# Reading a minibinder interface on osmotically inducible protein C

The target is bacterial osmotically inducible protein C, or possibly one domain of it. The binding site comprises a helix, the loop leading into it, and a nearby strand and loop, and it mixes hydrophobic with acidic side chains.

Target sequence: MKTLYRTQAIAQAGRNGEVHTLDNSLQLALALPTALGGNGKGNNPEQLLAAGYAACFSNALIHVAQKLGAPITSAPVTASVELLALADGRFNFAITLDVALAAAQPEQMAQAEQLVRLAHQTCPFSNAIRGNVVTRLRLNDIELEEKQ

The binder has 94 residues in three helices, of which the second and third face the target.

Starting sequence: SEEEIEKKIEKYIKEVIKEIKEAAKNNEEDLEELMERVYKLMFKLYRKIKRLLRKNYPGYTEEQIIEKIKERFKKYRKRFKKAIEEIEKEFAEN

Backbone model:
Amino acid sequence: MKTLYRTQAIAQAGRNGEVHTLDNSLQLALALPTALGGNGKGNNPEQLLAAGYAACFSNALIHVAQKLGAPITSAPVTASVELLALADGRFNFAITLDVALAAAQPEQMAQAEQLVRLAHQTCPFSNAIRGNVVTRLRLNDIELEEKQ
Amino acid sequence: SEEEIEKKIEKYIKEVIKEIKEAAKNNEEDLEELMERVYKLMFKLYRKIKRLLRKNYPGYTEEQIIEKIKERFKKYRKRFKKAIEEIEKEFAEN
């Protein structure tokens, strides 16, 4: 096991303050969204998860495509994050990854489907949540079934 | 019922070709949005055919199913190309 990168972030007041990386390259005011009774004048942990996962999965798609010998330069990903209240008082997420890929021929469509599945095995966010967070993959608005 | 399966596949393909042609005629989307919708339609068609073939040929491997789909698309390749070119022509004239 080899460490490739380290970063640190600090938050002090939960959803009523701010979060920043210790190098100050990322700084965000935090607030409850209006849907939960807040003023909506900040970001929230769910948005940070959605943004991070979308970026990470898009990169995984590009990385895997290059490894397969069919490189792509565009891999739009929308990560939808639902905050869930569990019956036992805990919280969790449900996540959907919507991938848009240009594929006009069946061989490209089969490859795009394989690409999304392999990206889901490669992406560290996917590996971190596997077996714990309900995650749905969609390619061009069609849900891909998870088998195994 | 292999003949029935083939007729369903042809019907699905023809329906999508018609939808692509209609999109070219009466569309308020820009070219990028329209092509994204076309890719979604084509992938939906692919998955619909794949699901139909998996249900009716449970002993076939994934690769065998994909080869059957490729054969059907080859028969309609010129029609797909022409339908997509009509979209590009419409935006080039505007």

Nothing here is measured: every structure and every effect on binding is predicted. Each round mutates the reference, meaning the best design so far. Mutations always belong to the binder, and residues numbered 100 or above always belong to the target.

## Round 1: Y46R

Tyr46, on binder helix 2, rests against the target's Pro106, Met109 and Ala110. With arginine there, the design is predicted to bind far more weakly, and the starting design remains the reference.

No reliable bound arrangement emerges. A flexible, charged side chain is probably a poor substitute for a ring on this nonpolar stretch of helix.

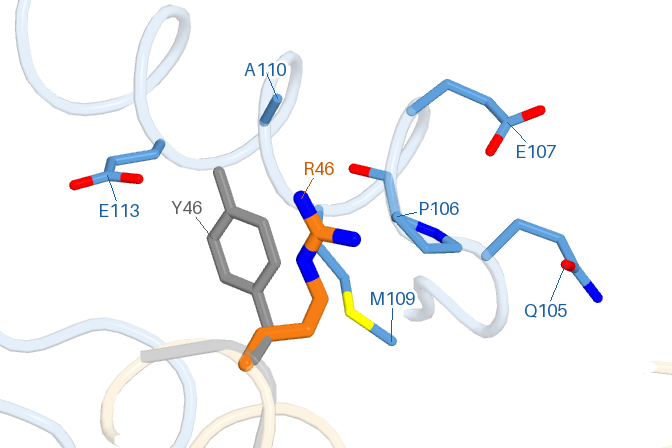
Y46R overlaid on the reference pose near target Pro106, Met109 and Ala110, with the old side chain gray, the new one orange and target residues blue. Here and below, any dashes link polar atoms that lie close in one sampled model; the text counts only contacts that most of the models share.

## Round 2: Y39N

Tyr39, also on helix 2, covers Ala102 and Ala103 in the target's loop. The variant is predicted to bind more weakly and is dropped.

Asn39 hydrogen-bonds to the backbone of Leu101, while binder Phe43 loses touch with Leu144. The new bond apparently does not repay the lost packing.

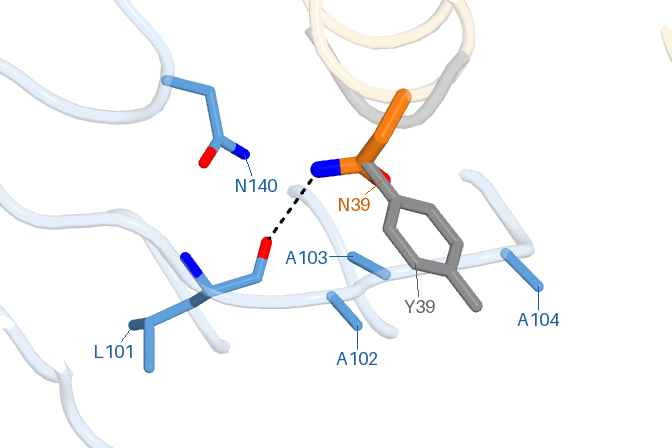
Y39N beside target Leu101, Ala102 and Ala103.

## Round 3: Y39V+K44F+R47Y

Along helix 2, Tyr39 covers the loop alanines, Lys44 and Arg47 touch target Ile142, and Arg47 forms a salt bridge with Glu113. Predicted binding is about unchanged, so the reference stays.

Val39 only grazes the target, and Phe44 keeps the Ile142 contact. Tyr47 lies against Glu113, Ile142 and Leu144 and hydrogen-bonds to the backbone of Glu145. Elsewhere in the binder, Arg51 pairs with Glu145 and Tyr46 bonds to Glu113, but Met42 loses its packing. Gains and losses may cancel.

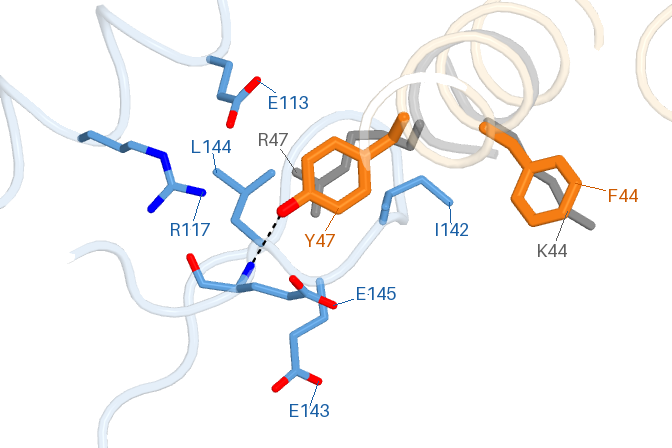
R47Y and K44F near target Glu113, Ile142, Leu144 and Glu145.

## Round 4: F43L+Y46F+F73E

Binder Phe43 sits among the target's Met109, Leu139, Asn140, Ile142 and Leu144, while Tyr46 and, from helix 3, Phe73 both meet Pro106. This combination is predicted to bind much more weakly and is discarded.

The binder cannot be placed with confidence. Shrinking residue 43, removing a hydroxyl and putting a charge beside proline could each contribute.

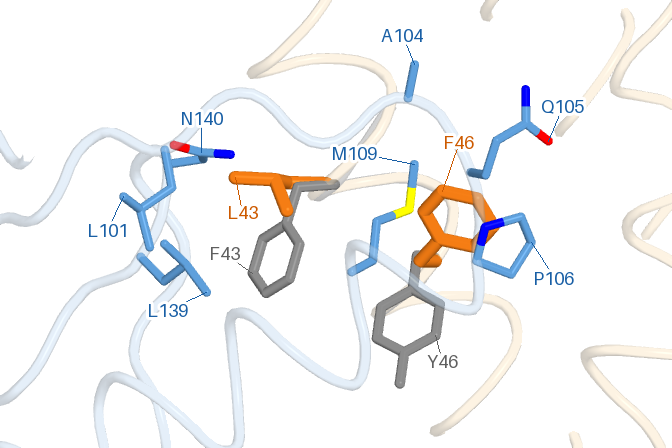
F43L and Y46F overlaid on the reference pose near target Pro106, Met109 and Leu139.

## Round 5: F73W

Phe73 on helix 3 touches only the target's Pro106. With tryptophan, the design is predicted to bind more tightly, and it becomes the reference.

Trp73 keeps Pro106, reaches Met109 and hydrogen-bonds to the backbone of Ala104. Target Glu113 also gains packing from Phe43 and a hydrogen bond from Tyr46, although binder Met42 leaves Met109. The larger indole ring probably fills this edge of the site better, and its NH offers a donor that phenylalanine lacks.

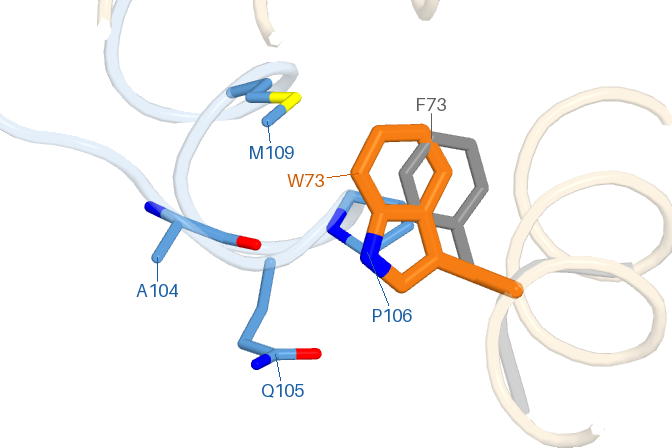
F73W beside target Ala104, Pro106 and Met109.

## Round 6: E29L

Glu29 lies in a binder loop and makes no lasting contact with the target. The mutant is predicted to bind far more weakly, so glutamate stays.

Leu29 makes no lasting contact either, and the only interface change is that binder Tyr39 gains Ala104. The contacts do not explain this result, though an effect on the binder's own fold is possible.

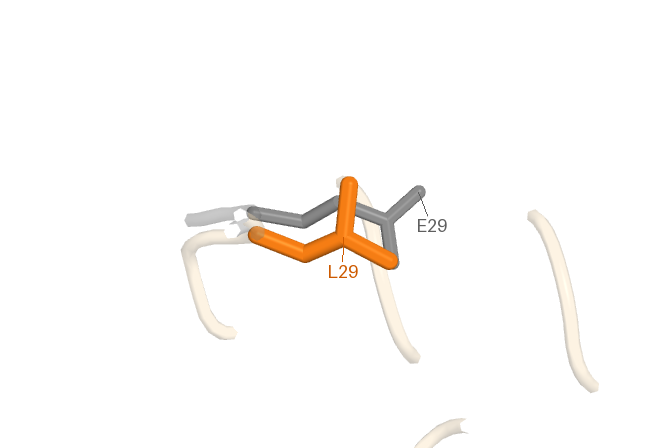
E29L, with no target residue near enough to draw.

## Round 7: K40H+M42Y+F43R

On helix 2, Lys40 forms a salt bridge with target Asp141, Met42 touches Ala104, and Phe43 occupies the patch around Met109, Leu139 and Ile142. Much weaker binding is predicted, and none of these mutations is kept.

The complex has no dependable model. Burying arginine among hydrophobic residues is a plausible cause, but losing the lysine's charge or crowding position 42 could also matter.

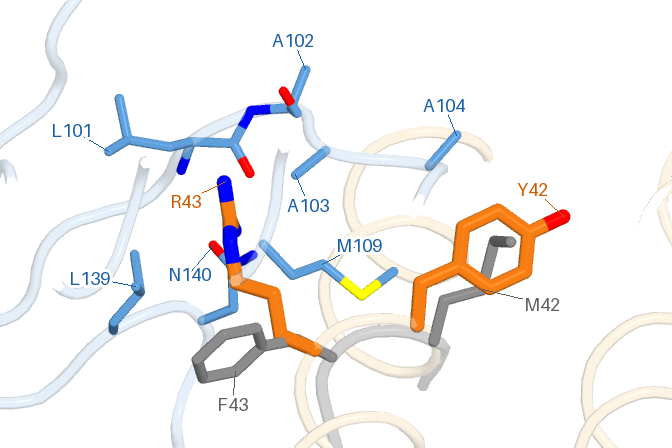
F43R and M42Y overlaid on the reference pose near target Ala104, Met109 and Leu139.

## Round 8: L31Y+M42L+R72I

Met42 touches target Ala104, whereas Leu31 on helix 2 and Arg72 on helix 3 have no steady partner on the target. The design is predicted to bind more tightly, and all three mutations join F73W in the reference.

Leu42 still meets Ala104, and Tyr31 and Ile72 stay out of the interface. With the same contacts at these positions, the gain is unexplained. Better packing within the binder is conceivable, but no single mutation can take the credit.

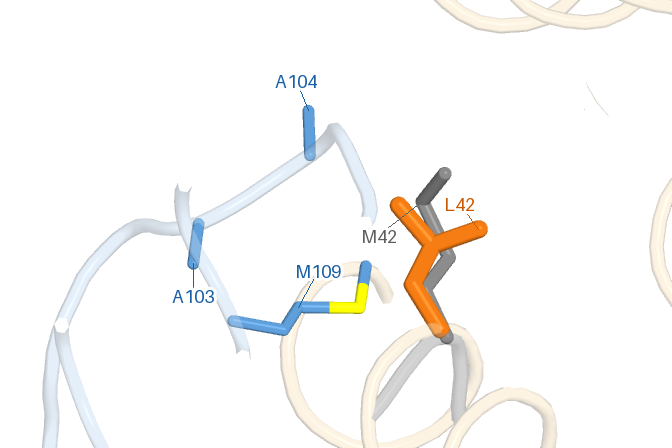
M42L near target Ala103, Ala104 and Met109.

## Round 9: E3A+R37E+E85K

Glu3, Arg37 and Glu85 sit on binder helices 1, 2 and 3, respectively, and none steadily engages the target. Changing them gives a design predicted to bind more weakly, which is set aside.

The replacements also stay clear of the target. Binder Trp73 gains Gln105 and recovers its hydrogen bond to Ala104, which the current reference lacks. These gains cannot account for the decline, which may reflect the altered charge pattern.

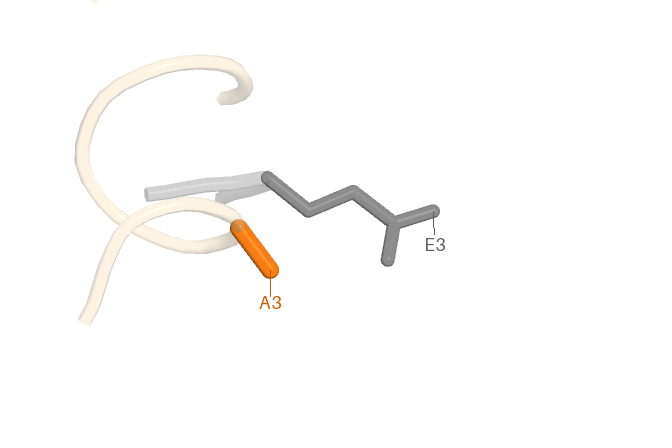
E3A, with no target residue close enough to show.

## Round 10: N26D+I66L+E90Q

Ile66 on helix 3 touches target Ala110, while Asn26 in a loop and Glu90 on helix 3 lie outside the interface. The variant is predicted to bind about as tightly as the reference and is not adopted.

Leu66 reaches Pro106 as well as Ala110, and Trp73 makes the same gains as in round 9, but Tyr46 loses Ala110. Packing seems to be redistributed with little net benefit.

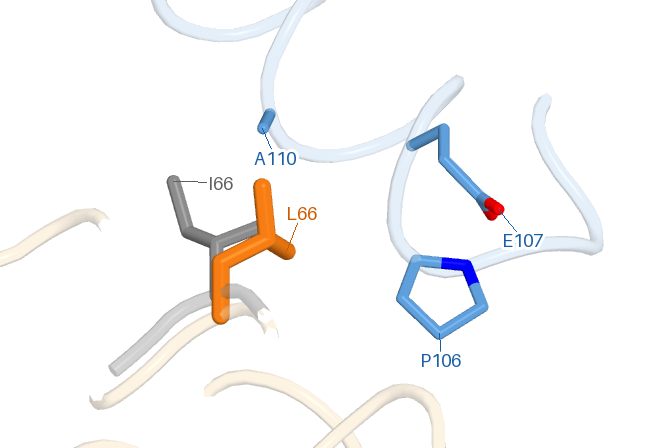
I66L beside target Pro106, Glu107 and Ala110.

## Round 11: I66L

Ile66, the neighbor of target Ala110, now changes alone. Again predicted binding holds about level, and the reference keeps isoleucine.

The contact changes repeat those of round 10. This suggests that either branched hydrophobic residue serves here, and that N26D and E90Q together have little effect.

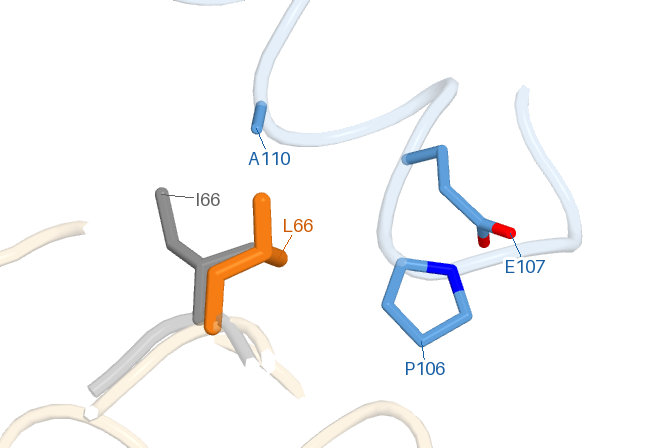
The single mutation I66L near target Pro106 and Ala110.

## Round 12: E36D+K40I+R47L

On helix 2, Glu36 brushes target Ala100 and Lys40 pairs with Asp141. Arg47 touches Ile142 and, in this reference, forms salt bridges with Glu113 and Glu145. The mutant is predicted to bind far more weakly and is rejected.

Asp36 falls out of contact, Ile40 retains only Asn140, and Leu47 lies against Ile142 and Leu144. Binder Leu42 also loses Ala104. Removing the salt bridges at positions 40 and 47 is a likely cost, which a new one between binder Lys70 and Glu107 does not appear to offset.

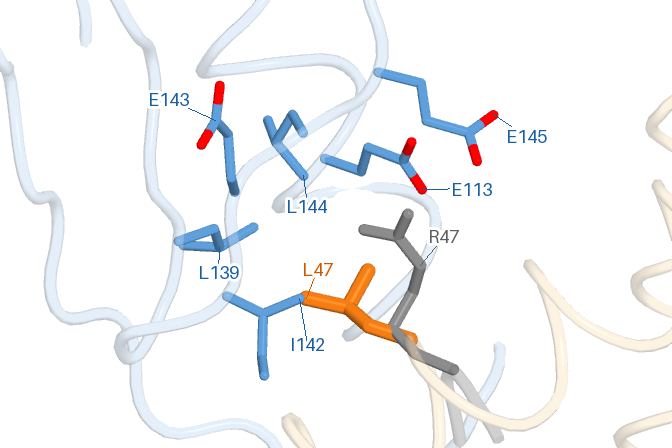
R47L near target Glu113, Ile142, Leu144 and Glu145.

## Round 13: F43Q+Y46W+R47H

Phe43 fills the target's hydrophobic patch, Tyr46 lies along its helix and hydrogen-bonds to Glu113, and Arg47 pairs with Glu113 and Glu145. The prediction is for much weaker binding, so the reference stands.

No trustworthy pose is found. A polar residue at 43, extra bulk at 46 and a shorter, mostly neutral residue at 47 are all possible causes.

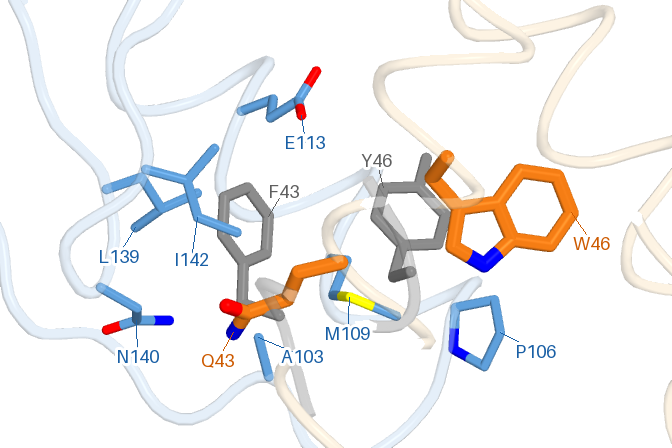
F43Q and Y46W overlaid on the reference pose near target Pro106, Met109, Glu113 and Ile142.

## Round 14: Y39I+Y46W+W73V

Tyr39 covers target Ala102 and Ala103, while Tyr46 and Trp73 share Pro106 and Met109. With all three replaced, the binder is predicted to bind far more weakly, and the mutations are dropped.

Its placement is too uncertain for contacts to be read. Y46W appears in round 13 too, but never alone, and losing the rings at 39 and 73 may matter as much.

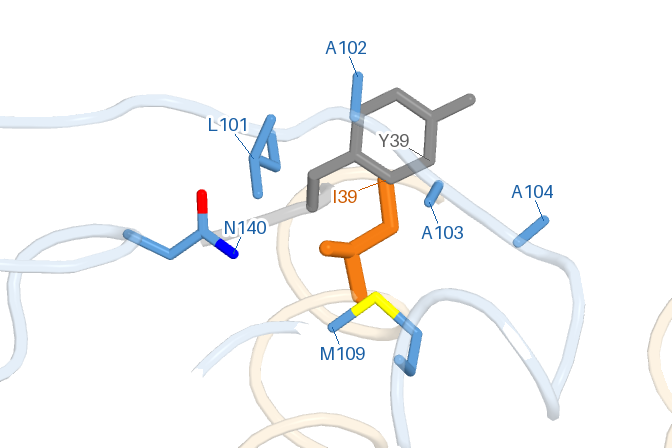
Y39I near target Leu101, Ala102 and Ala103.

## Round 15: Y39F

This mutation removes only the hydroxyl from Tyr39, which rests on target Ala102 and Ala103. The design is predicted to bind much more weakly, and tyrosine is retained.

Phe39 leaves Ala102 and reaches Met109, Leu139 and Asn140. The binder shifts on the target, and Lys40 loses its salt bridge with Asp141. The hydroxyl may keep this large ring out of the patch used by Phe43, a restraint that the small valine of round 3 might not need.

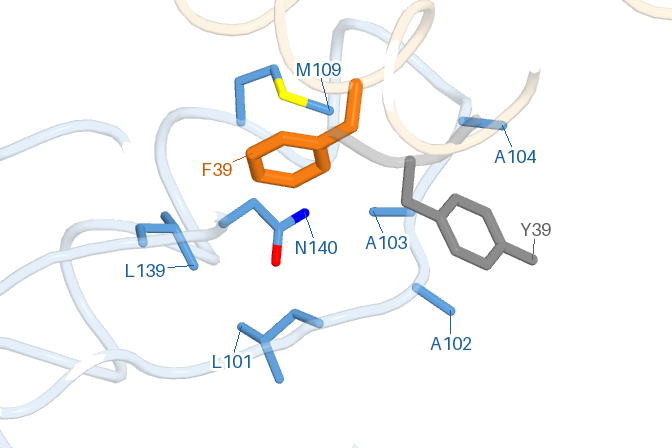
Y39F among target Ala102, Ala103, Met109, Leu139 and Asn140.

## The best design and what the target wants

The best design comes from round 8 and carries L31Y+M42L+R72I+F73W. It is predicted to bind far more tightly than the starting design, with a confidently modelled interface.

Final sequence: SEEEIEKKIEKYIKEVIKEIKEAAKNNEEDYEELMERVYKLLFKLYRKIKRLLRKNYPGYTEEQIIEKIKEIWKKYRKRFKKAIEEIEKEFAEN

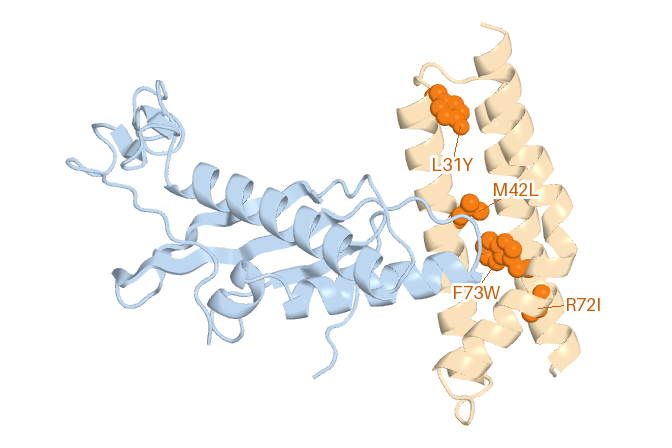
The final complex, with the target pale blue, the binder pale orange and the side chains changed by L31Y+M42L+R72I+F73W as orange spheres.

The predictions favor an aromatic center on the binder: Phe43 in the patch formed by Met109, Leu139, Ile142 and Leu144, with Tyr46 and Trp73 around Pro106 and Met109. Single mutations support tryptophan over phenylalanine at 73 and tyrosine over arginine at 46, whereas the case for Phe43 rests on combined changes. Beside the target's alanine loop, Tyr39 is favored over asparagine or phenylalanine. Leucine is accommodated at 42, and either isoleucine or leucine at 66.

Around this center, the predictions favor positive side chains facing the target's acids: Lys40 at Asp141, Arg47 at Glu113 and Glu145, and Lys50 at Glu113. Tyrosine at 47 is tolerated in one combination. They argue against putting charges into the aromatic center, replacing both Lys40 and Arg47 with aliphatic residues, or assuming that positions away from the interface are free to change.